Engineer: The target is a cation transporter from Campylobacter: MRKILVLALLLLSCYAEKTIEISVPSMHCPLCTAIVRKAALSVEGVKKADVSLKERKAVVVADDKVDEKELLKAVDATGYKGEIK

The starting antibody Fv, numbered sequentially along each chain, is: VH: EVQLVQSGAEVKKPGSSVKVSCKASGYTFRYYAYSWVRQAPGQGLEWMGEILPRLDETYYAQKFQGRVTITADESTSTAYMELSSLRSEDTAVYYCARADAEDLGSLAYWGQGTLVTVSS VL: NFMLTQPHSVSESPGKTVTISCTRSSGDIGGELLQWYQQRPGSAPTTVIYRGNKRPSGVPDRFSGSIDSSSNSASLTISGLKTEDEADYYCQSQDEDTFLRVFGGGTKLTVL

Folding the sequences together gives this model.
Amino acid sequence: MRKILVLALLLLSCYAEKTIEISVPSMHCPLCTAIVRKAALSVEGVKKADVSLKERKAVVVADDKVDEKELLKAVDATGYKGEIK
Amino acid sequence: EVQLVQSGAEVKKPGSSVKVSCKASGYTFRYYAYSWVRQAPGQGLEWMGEILPRLDETYYAQKFQGRVTITADESTSTAYMELSSLRSEDTAVYYCARADAEDLGSLAYWGQGTLVTVSS
Amino acid sequence: NFMLTQPHSVSESPGKTVTISCTRSSGDIGGELLQWYQQRPGSAPTTVIYRGNKRPSGVPDRFSGSIDSSSNSASLTISGLKTEDEADYYCQSQDEDTFLRVFGGGTKLTVL
Repeated sequence: MRKILVLALLLLSCYAEKTIEISVPSMHCPLCTAIVRKAALSVEGVKKADVSLKERKAVVVADDKVDEKELLKAVDATGYKGEIK
Repeated sequence: EVQLVQSGAEVKKPGSSVKVSCKASGYTFRYYAYSWVRQAPGQGLEWMGEILPRLDETYYAQKFQGRVTITADESTSTAYMELSSLRSEDTAVYYCARADAEDLGSLAYWGQGTLVTVSS
Repeated sequence: NFMLTQPHSVSESPGKTVTISCTRSSGDIGGELLQWYQQRPGSAPTTVIYRGNKRPSGVPDRFSGSIDSSSNSASLTISGLKTEDEADYYCQSQDEDTFLRVFGGGTKLTVL
């Protein structure tokens, strides 16, 4: 009973996700979006990154435990500075 | 100084392949995009494809899909374009061009061009 | 995908002003995605306008770019025409989704 409950809680934690919106106003070209997307996807626990040139925004789906500061650091390293909304 | 130096002119027979090189100097190679653009005699510019080495990604114009292969060798700072199954219509000057450091949408630096003549 | 349409040729006298149009067939032309190149005979192209209206270092301020969203077009304007401006001019843009580049057909500028 306890081992099954603990395993179920661990599995629920592994599947918990959050959505992080990052404003990236300096993106101005299609390849800029590809660079930002790949940078976000390189962060451990990031599942998906949709980057919009029109909205100057990255929408990142990641494990709930992903450090938003690490994500922002990865985006900033591209040279396209981000800001979490 | 940013420089893109291309390999010399080539004369090819129909059905063969050609591989044109573009050696970059004066900067860190992998952080830019490298396009290949051709121009037939008296005609306009025609984009063929582009490689972005930092993403390990290559993009091809639909017209050339299956005939063109674009590669990069980071150790020699050289981009390559190979066009197979050559036809007389492939006679053109082939340019490599690098996207600008501040704007990967702009092709700011161009090689001198490589004339490829396809004749029987 | 989209096409970029330019007039085949334009001509104007020295000292005058010429405008070269570039119309996008589908999707918004978007000024940030629009470049202009000059190609003199026997030479590789050079950038004269990037991101719709910006000039690279060394390009004279008599070259200017603009975007007209209502006609889905861009314009390259060259004022104070000089004989050295006689060249072919190409607009170029990039598809936001596929990253494919598209050149316009080119415009031959004759300075008479």

Analyst: All structures and binding effects here are computed, and only experiments could confirm them.

Engineer: What does VH D103Y with VL D95G/R101I do?

Analyst: Predicted affinity falls sharply. In the starting design, our template, VH D103 rests against target H28, while VL D95 and R101 graze target P30 and L31. The candidate cannot be placed reliably, and no single edit can be blamed.

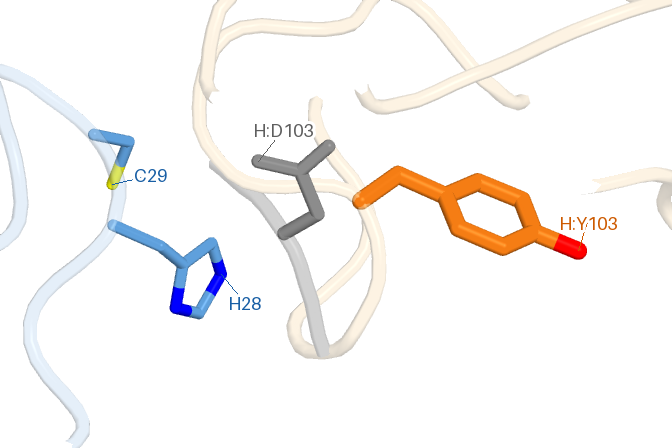
VH D103Y is overlaid on the template's pose near target H28 and C29, with the old side chain gray, the new one orange and target residues blue. In every panel, a dashed line is a polar contact in that particular model; only those that persist from model to model count as bonds in the text.

Engineer: And VL D95R alone?

Analyst: It is expected to be a much weaker binder. The aspartate only brushes target P30, yet arginine leaves the binding mode uncertain. Perhaps the acid helps hold CDR-L3 in shape.

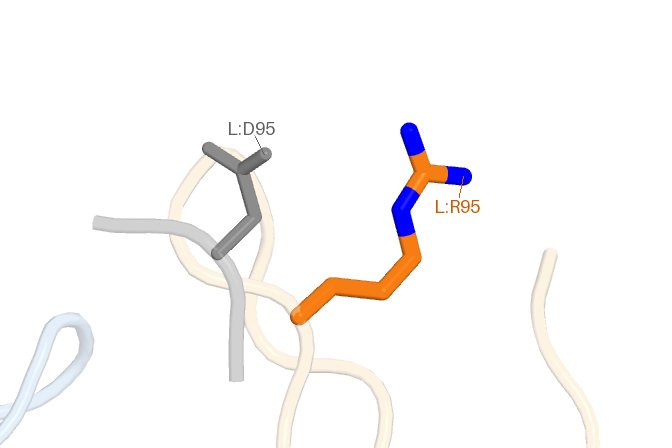
VL D95R is shown with no target residue close enough to draw.

Engineer: What about VH Y34F?

Analyst: Predicted affinity rises, and this becomes the template. Neither ring makes lasting contact with the target from this CDR-H1 position, so contacts don't explain why removing the hydroxyl helps.

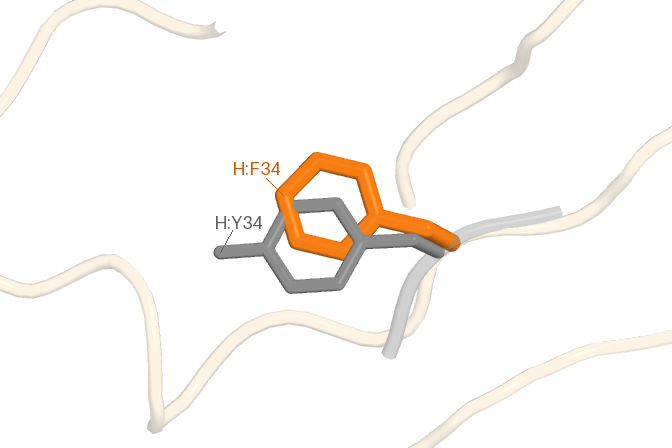
VH Y34F appears with no target residue in drawing range.

Engineer: How does VH E102P/L107F with VL L100V fare?

Analyst: It is predicted to stabilize the complex, and all three edits carry forward. In CDR-H3, VH E102 makes a backbone hydrogen bond to target H28; proline makes one to target Y80 and also lies against that residue. Its rigid ring may steady the loop. VH 107 and VL 100 stay off the target, but their contributions can't be separated from the proline's.

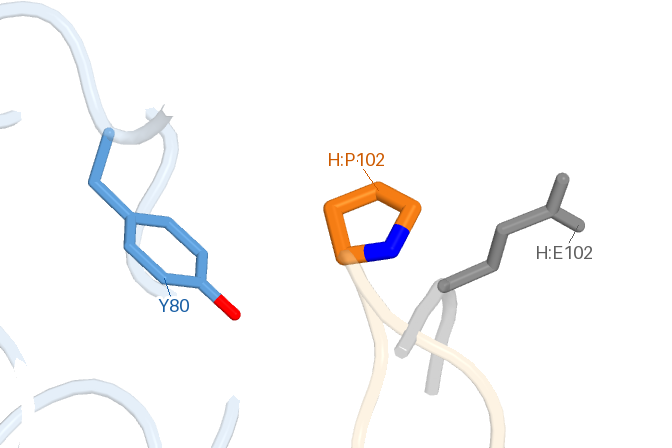
VH E102P is shown beside target Y80.

Engineer: Next, VH L55H with VL E32R/F99W?

Analyst: This candidate is far less likely to bind, by the model. In the template, VH L55 nestles against target A34, I35 and K38, VL F99 covers target P30, L31 and A34, and VL E32 forms a salt bridge with target R56. No dependable arrangement emerges after the edits. Charge repulsion and a poorer fit against the helix are both plausible.

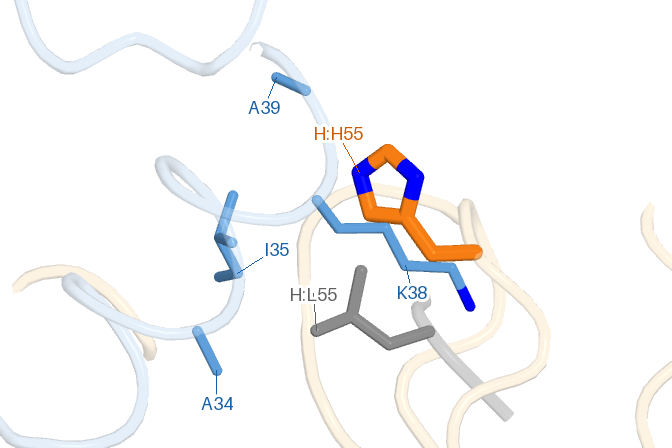
VH L55H is shown with target A34, I35, K38 and A39.

Engineer: What happens with VH L52F/L55G and VL E32V?

Analyst: Predicted affinity drops steeply. Both CDR-H2 leucines lean on the target helix around I35, and the candidate's placement is unclear. Glycine removes a contacting side chain, phenylalanine adds bulk, and valine cannot form the salt bridge to target R56. Any of these could matter.

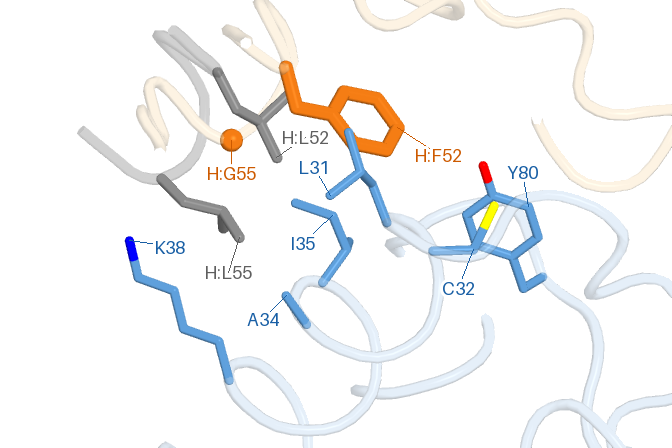
VH L52F/L55G is shown near target L31, A34, I35 and K38.

Engineer: And VH A33V/R54Y with VL D95K?

Analyst: It is expected to be a weaker binder. VH R54 touches target I35 and hydrogen-bonds to the backbone of target T78; tyrosine keeps the former contact and trades the latter for target K38. VH 33 still skims target L31, while VL 95 leaves target P30. The pose shifts, bringing VH F29 and Y31 onto the target but costing VH L55 its backbone hydrogen bond and VH Y59 and VL L33 their packing. The gains apparently don't cover the losses.

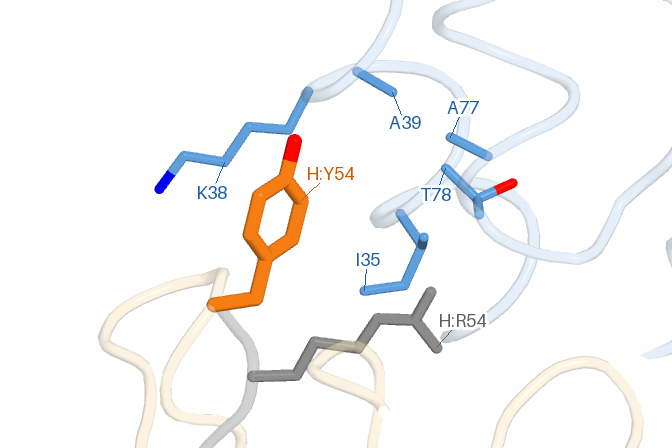
VH R54Y is shown among target I35, K38, A39, A77 and T78.

Engineer: What about VH R54K/L104P/G105E?

Analyst: It is predicted to destabilize the complex severely. VH L104 sits against target L31, VH G105 lies just within reach of target C29, and VH R54 bonds to target T78. The new contacts are unresolved, though proline and glutamate could distort or crowd CDR-H3.

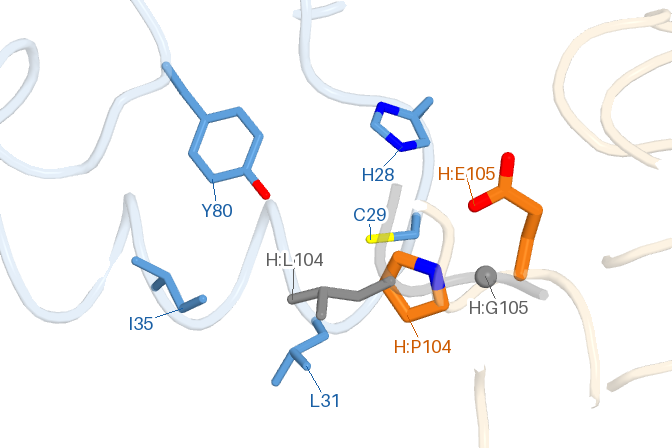
VH L104P/G105E is shown with target H28, C29, L31, I35 and Y80.

Engineer: And VH L104K by itself?

Analyst: Predicted affinity falls a long way. The leucine's contact with target L31 gives way to an ill-defined complex, suggesting that this nonpolar patch tolerates a charge poorly.

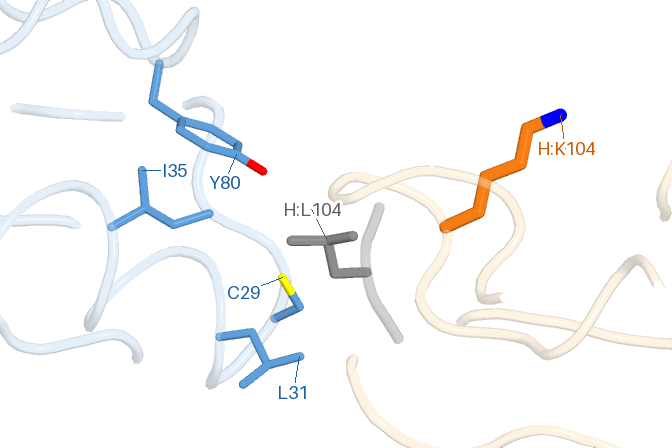
VH L104K is overlaid on the template's pose near target C29, L31, I35 and Y80.

Engineer: How about VL R51N?

Analyst: By the model, binding becomes much less likely. This CDR-L2 arginine lies against target H28, and with asparagine no convincing placement is found. The shorter side chain may be unable to reach the histidine.

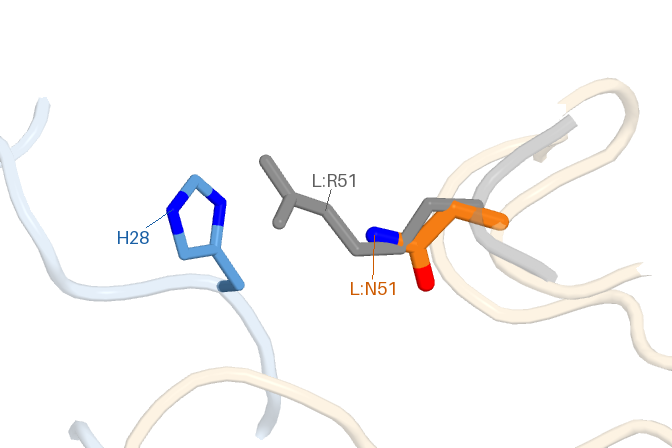
VL R51N is shown beside target H28.

Engineer: What does VH Y59R do?

Analyst: A far weaker binder is expected. The CDR-H2 tyrosine meets target L31, whereas the arginine candidate has no trustworthy pose. As at VH 104, a positive charge probably suits that leucine badly.

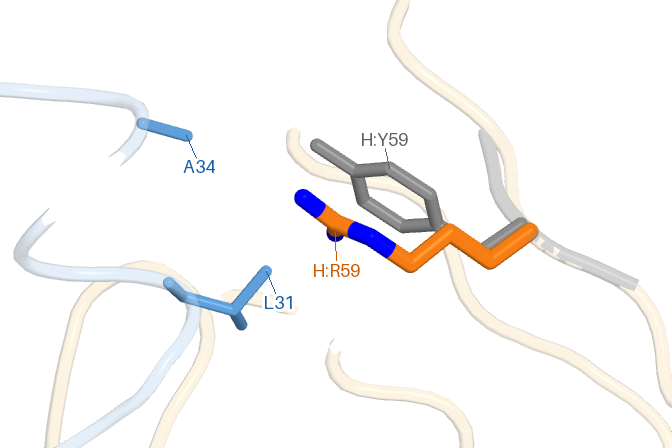
VH Y59R is overlaid on the template's pose near target L31 and A34.

Engineer: And VH F29S/R54K/D103S?

Analyst: It is expected to be a stronger binder and becomes the template. VH 29 remains off the target, VH K54 gives up the arginine's contacts with target I35 and T78, and VH S103 only brushes target H28. The gains are in CDR-H1: VH R30 hydrogen-bonds to the backbone of target A77, and VH Y31 settles on target I35 and T78. Meanwhile VH L52 releases target I35, and VH Y59 eases off target L31. CDR-H1 seems to take over the arginine's role, though no edit is isolated as the cause.

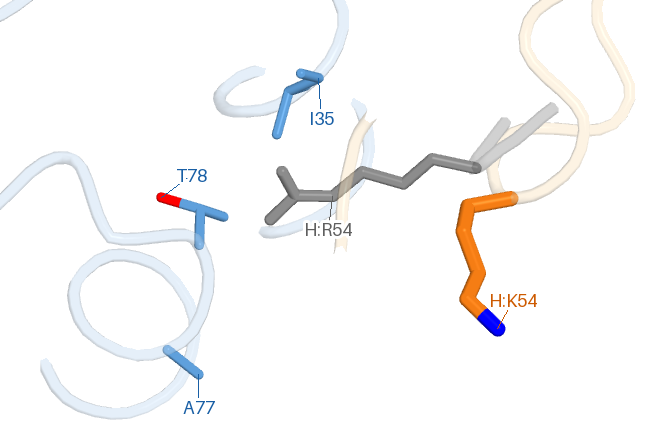
VH R54K is shown with target I35, A77 and T78.

Engineer: What comes of VH Y31P/Y59N with VL E32D?

Analyst: Predicted affinity falls heavily. VH P31 keeps target I35 but loses T78, and VH N59 only grazes target L31. The VH R30 hydrogen bond disappears, as does the contact between VH L104 and target C29. VL D32 rests on target H28 instead of pairing with R56, so the salt bridge may need glutamate's length.

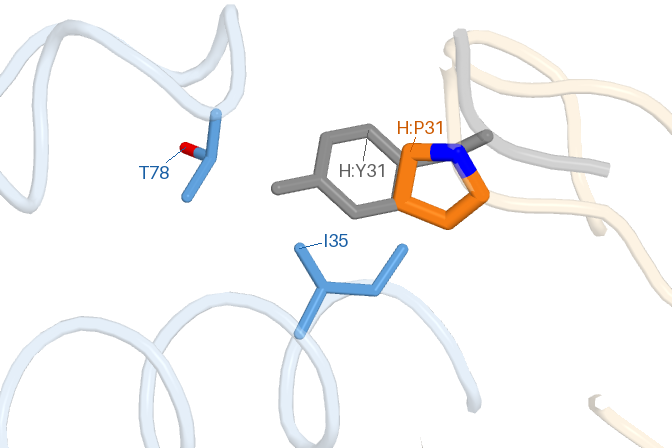
VH Y31P is shown with target I35 and T78.

Engineer: How about VH Y31H/L55I/P102V?

Analyst: It is predicted to destabilize the complex greatly. VH I55 preserves the leucine's contacts, and VH H31 touches target I35 and Y80 while bonding to the T78 backbone. But VH V102 loses the backbone hydrogen bonds that proline now makes to both target H28 and Y80. VH L104 and VL F99 also leave target L31, despite new contacts at target H28 and L53. A rearranged CDR-H3 is one possible cause.

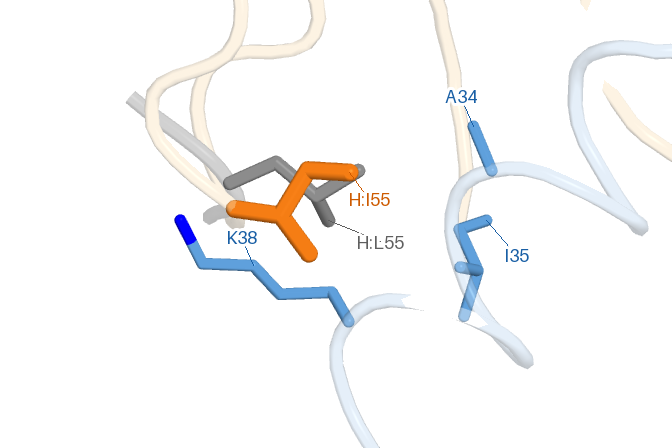
VH L55I is shown against target A34, I35 and K38.

Engineer: And VH E50Q/P102G with VL R101K?

Analyst: The model makes it much less likely to bind. VH E50 and VL R101 sit at the fringe of target L31, while VH P102 holds target H28 and Y80. The candidate's geometry is uncertain. Glycine may loosen the loop, though the other edits could contribute.

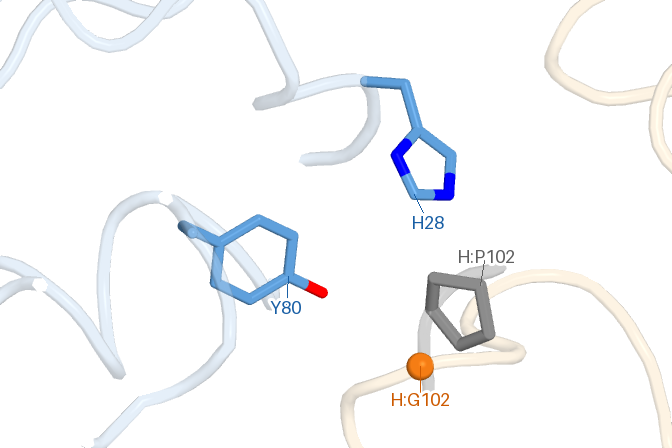
VH P102G is shown with target H28 and Y80.

Engineer: What about VL E96Y?

Analyst: Predicted affinity falls. The CDR-L3 glutamate skims target P30 and L53, and tyrosine presses more firmly on L53, so the contacts don't account for the loss.

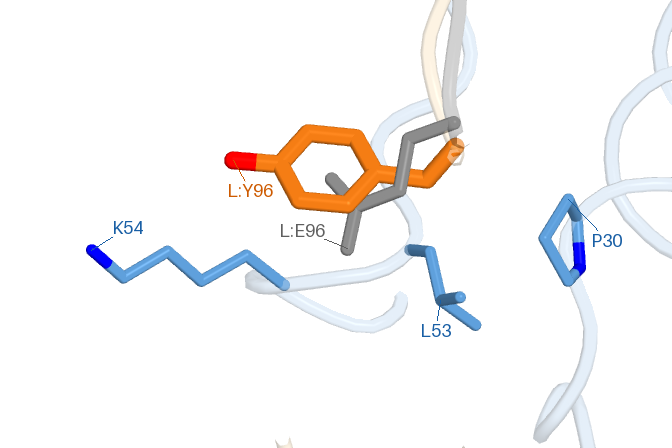
VL E96Y is shown near target P30, L53 and K54.

Engineer: Which design comes out best?

Analyst: The one carrying VH F29S/Y34F/R54K/E102P/D103S/L107F and VL L100V. It is expected to be a much stronger binder than the start, with moderate confidence in its modelled interface: VH: EVQLVQSGAEVKKPGSSVKVSCKASGYTSRYYAFSWVRQAPGQGLEWMGEILPKLDETYYAQKFQGRVTITADESTSTAYMELSSLRSEDTAVYYCARADAPSLGSFAYWGQGTLVTVSS VL: NFMLTQPHSVSESPGKTVTISCTRSSGDIGGELLQWYQQRPGSAPTTVIYRGNKRPSGVPDRFSGSIDSSSNSASLTISGLKTEDEADYYCQSQDEDTFVRVFGGGTKLTVL

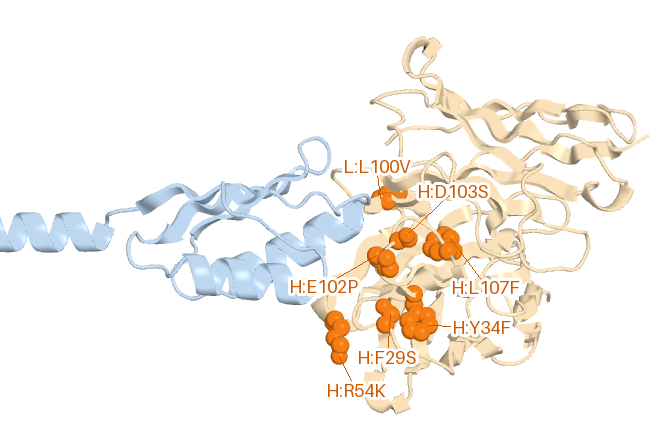
The whole final complex has the target in pale blue, the binder in pale orange and side chains that differ from the start as orange spheres.

Engineer: So what does this target want from a binder?

Analyst: The predictions favor nonpolar and aromatic cover for the target helix from P30 to K38, supplied by VH Y31, L52, L55 and L104 and VL L33 and F99, with VL Q94 alongside. Around that patch, they favor proline at VH 102 for backbone bonds to target H28 and Y80, arginine at VL 51 against target H28, arginine at VH 30 reaching target A77, and glutamate at VL 32 opposite target R56.

Single edits argue against positive charges at VH 59 and 104 beside target L31, shortening VL R51, reversing the charge of VL D95, and tyrosine at VL 96. Replacing VH Y31, L55 or P102, or VL E32, also looks unfavorable, though that evidence comes only from combined edits.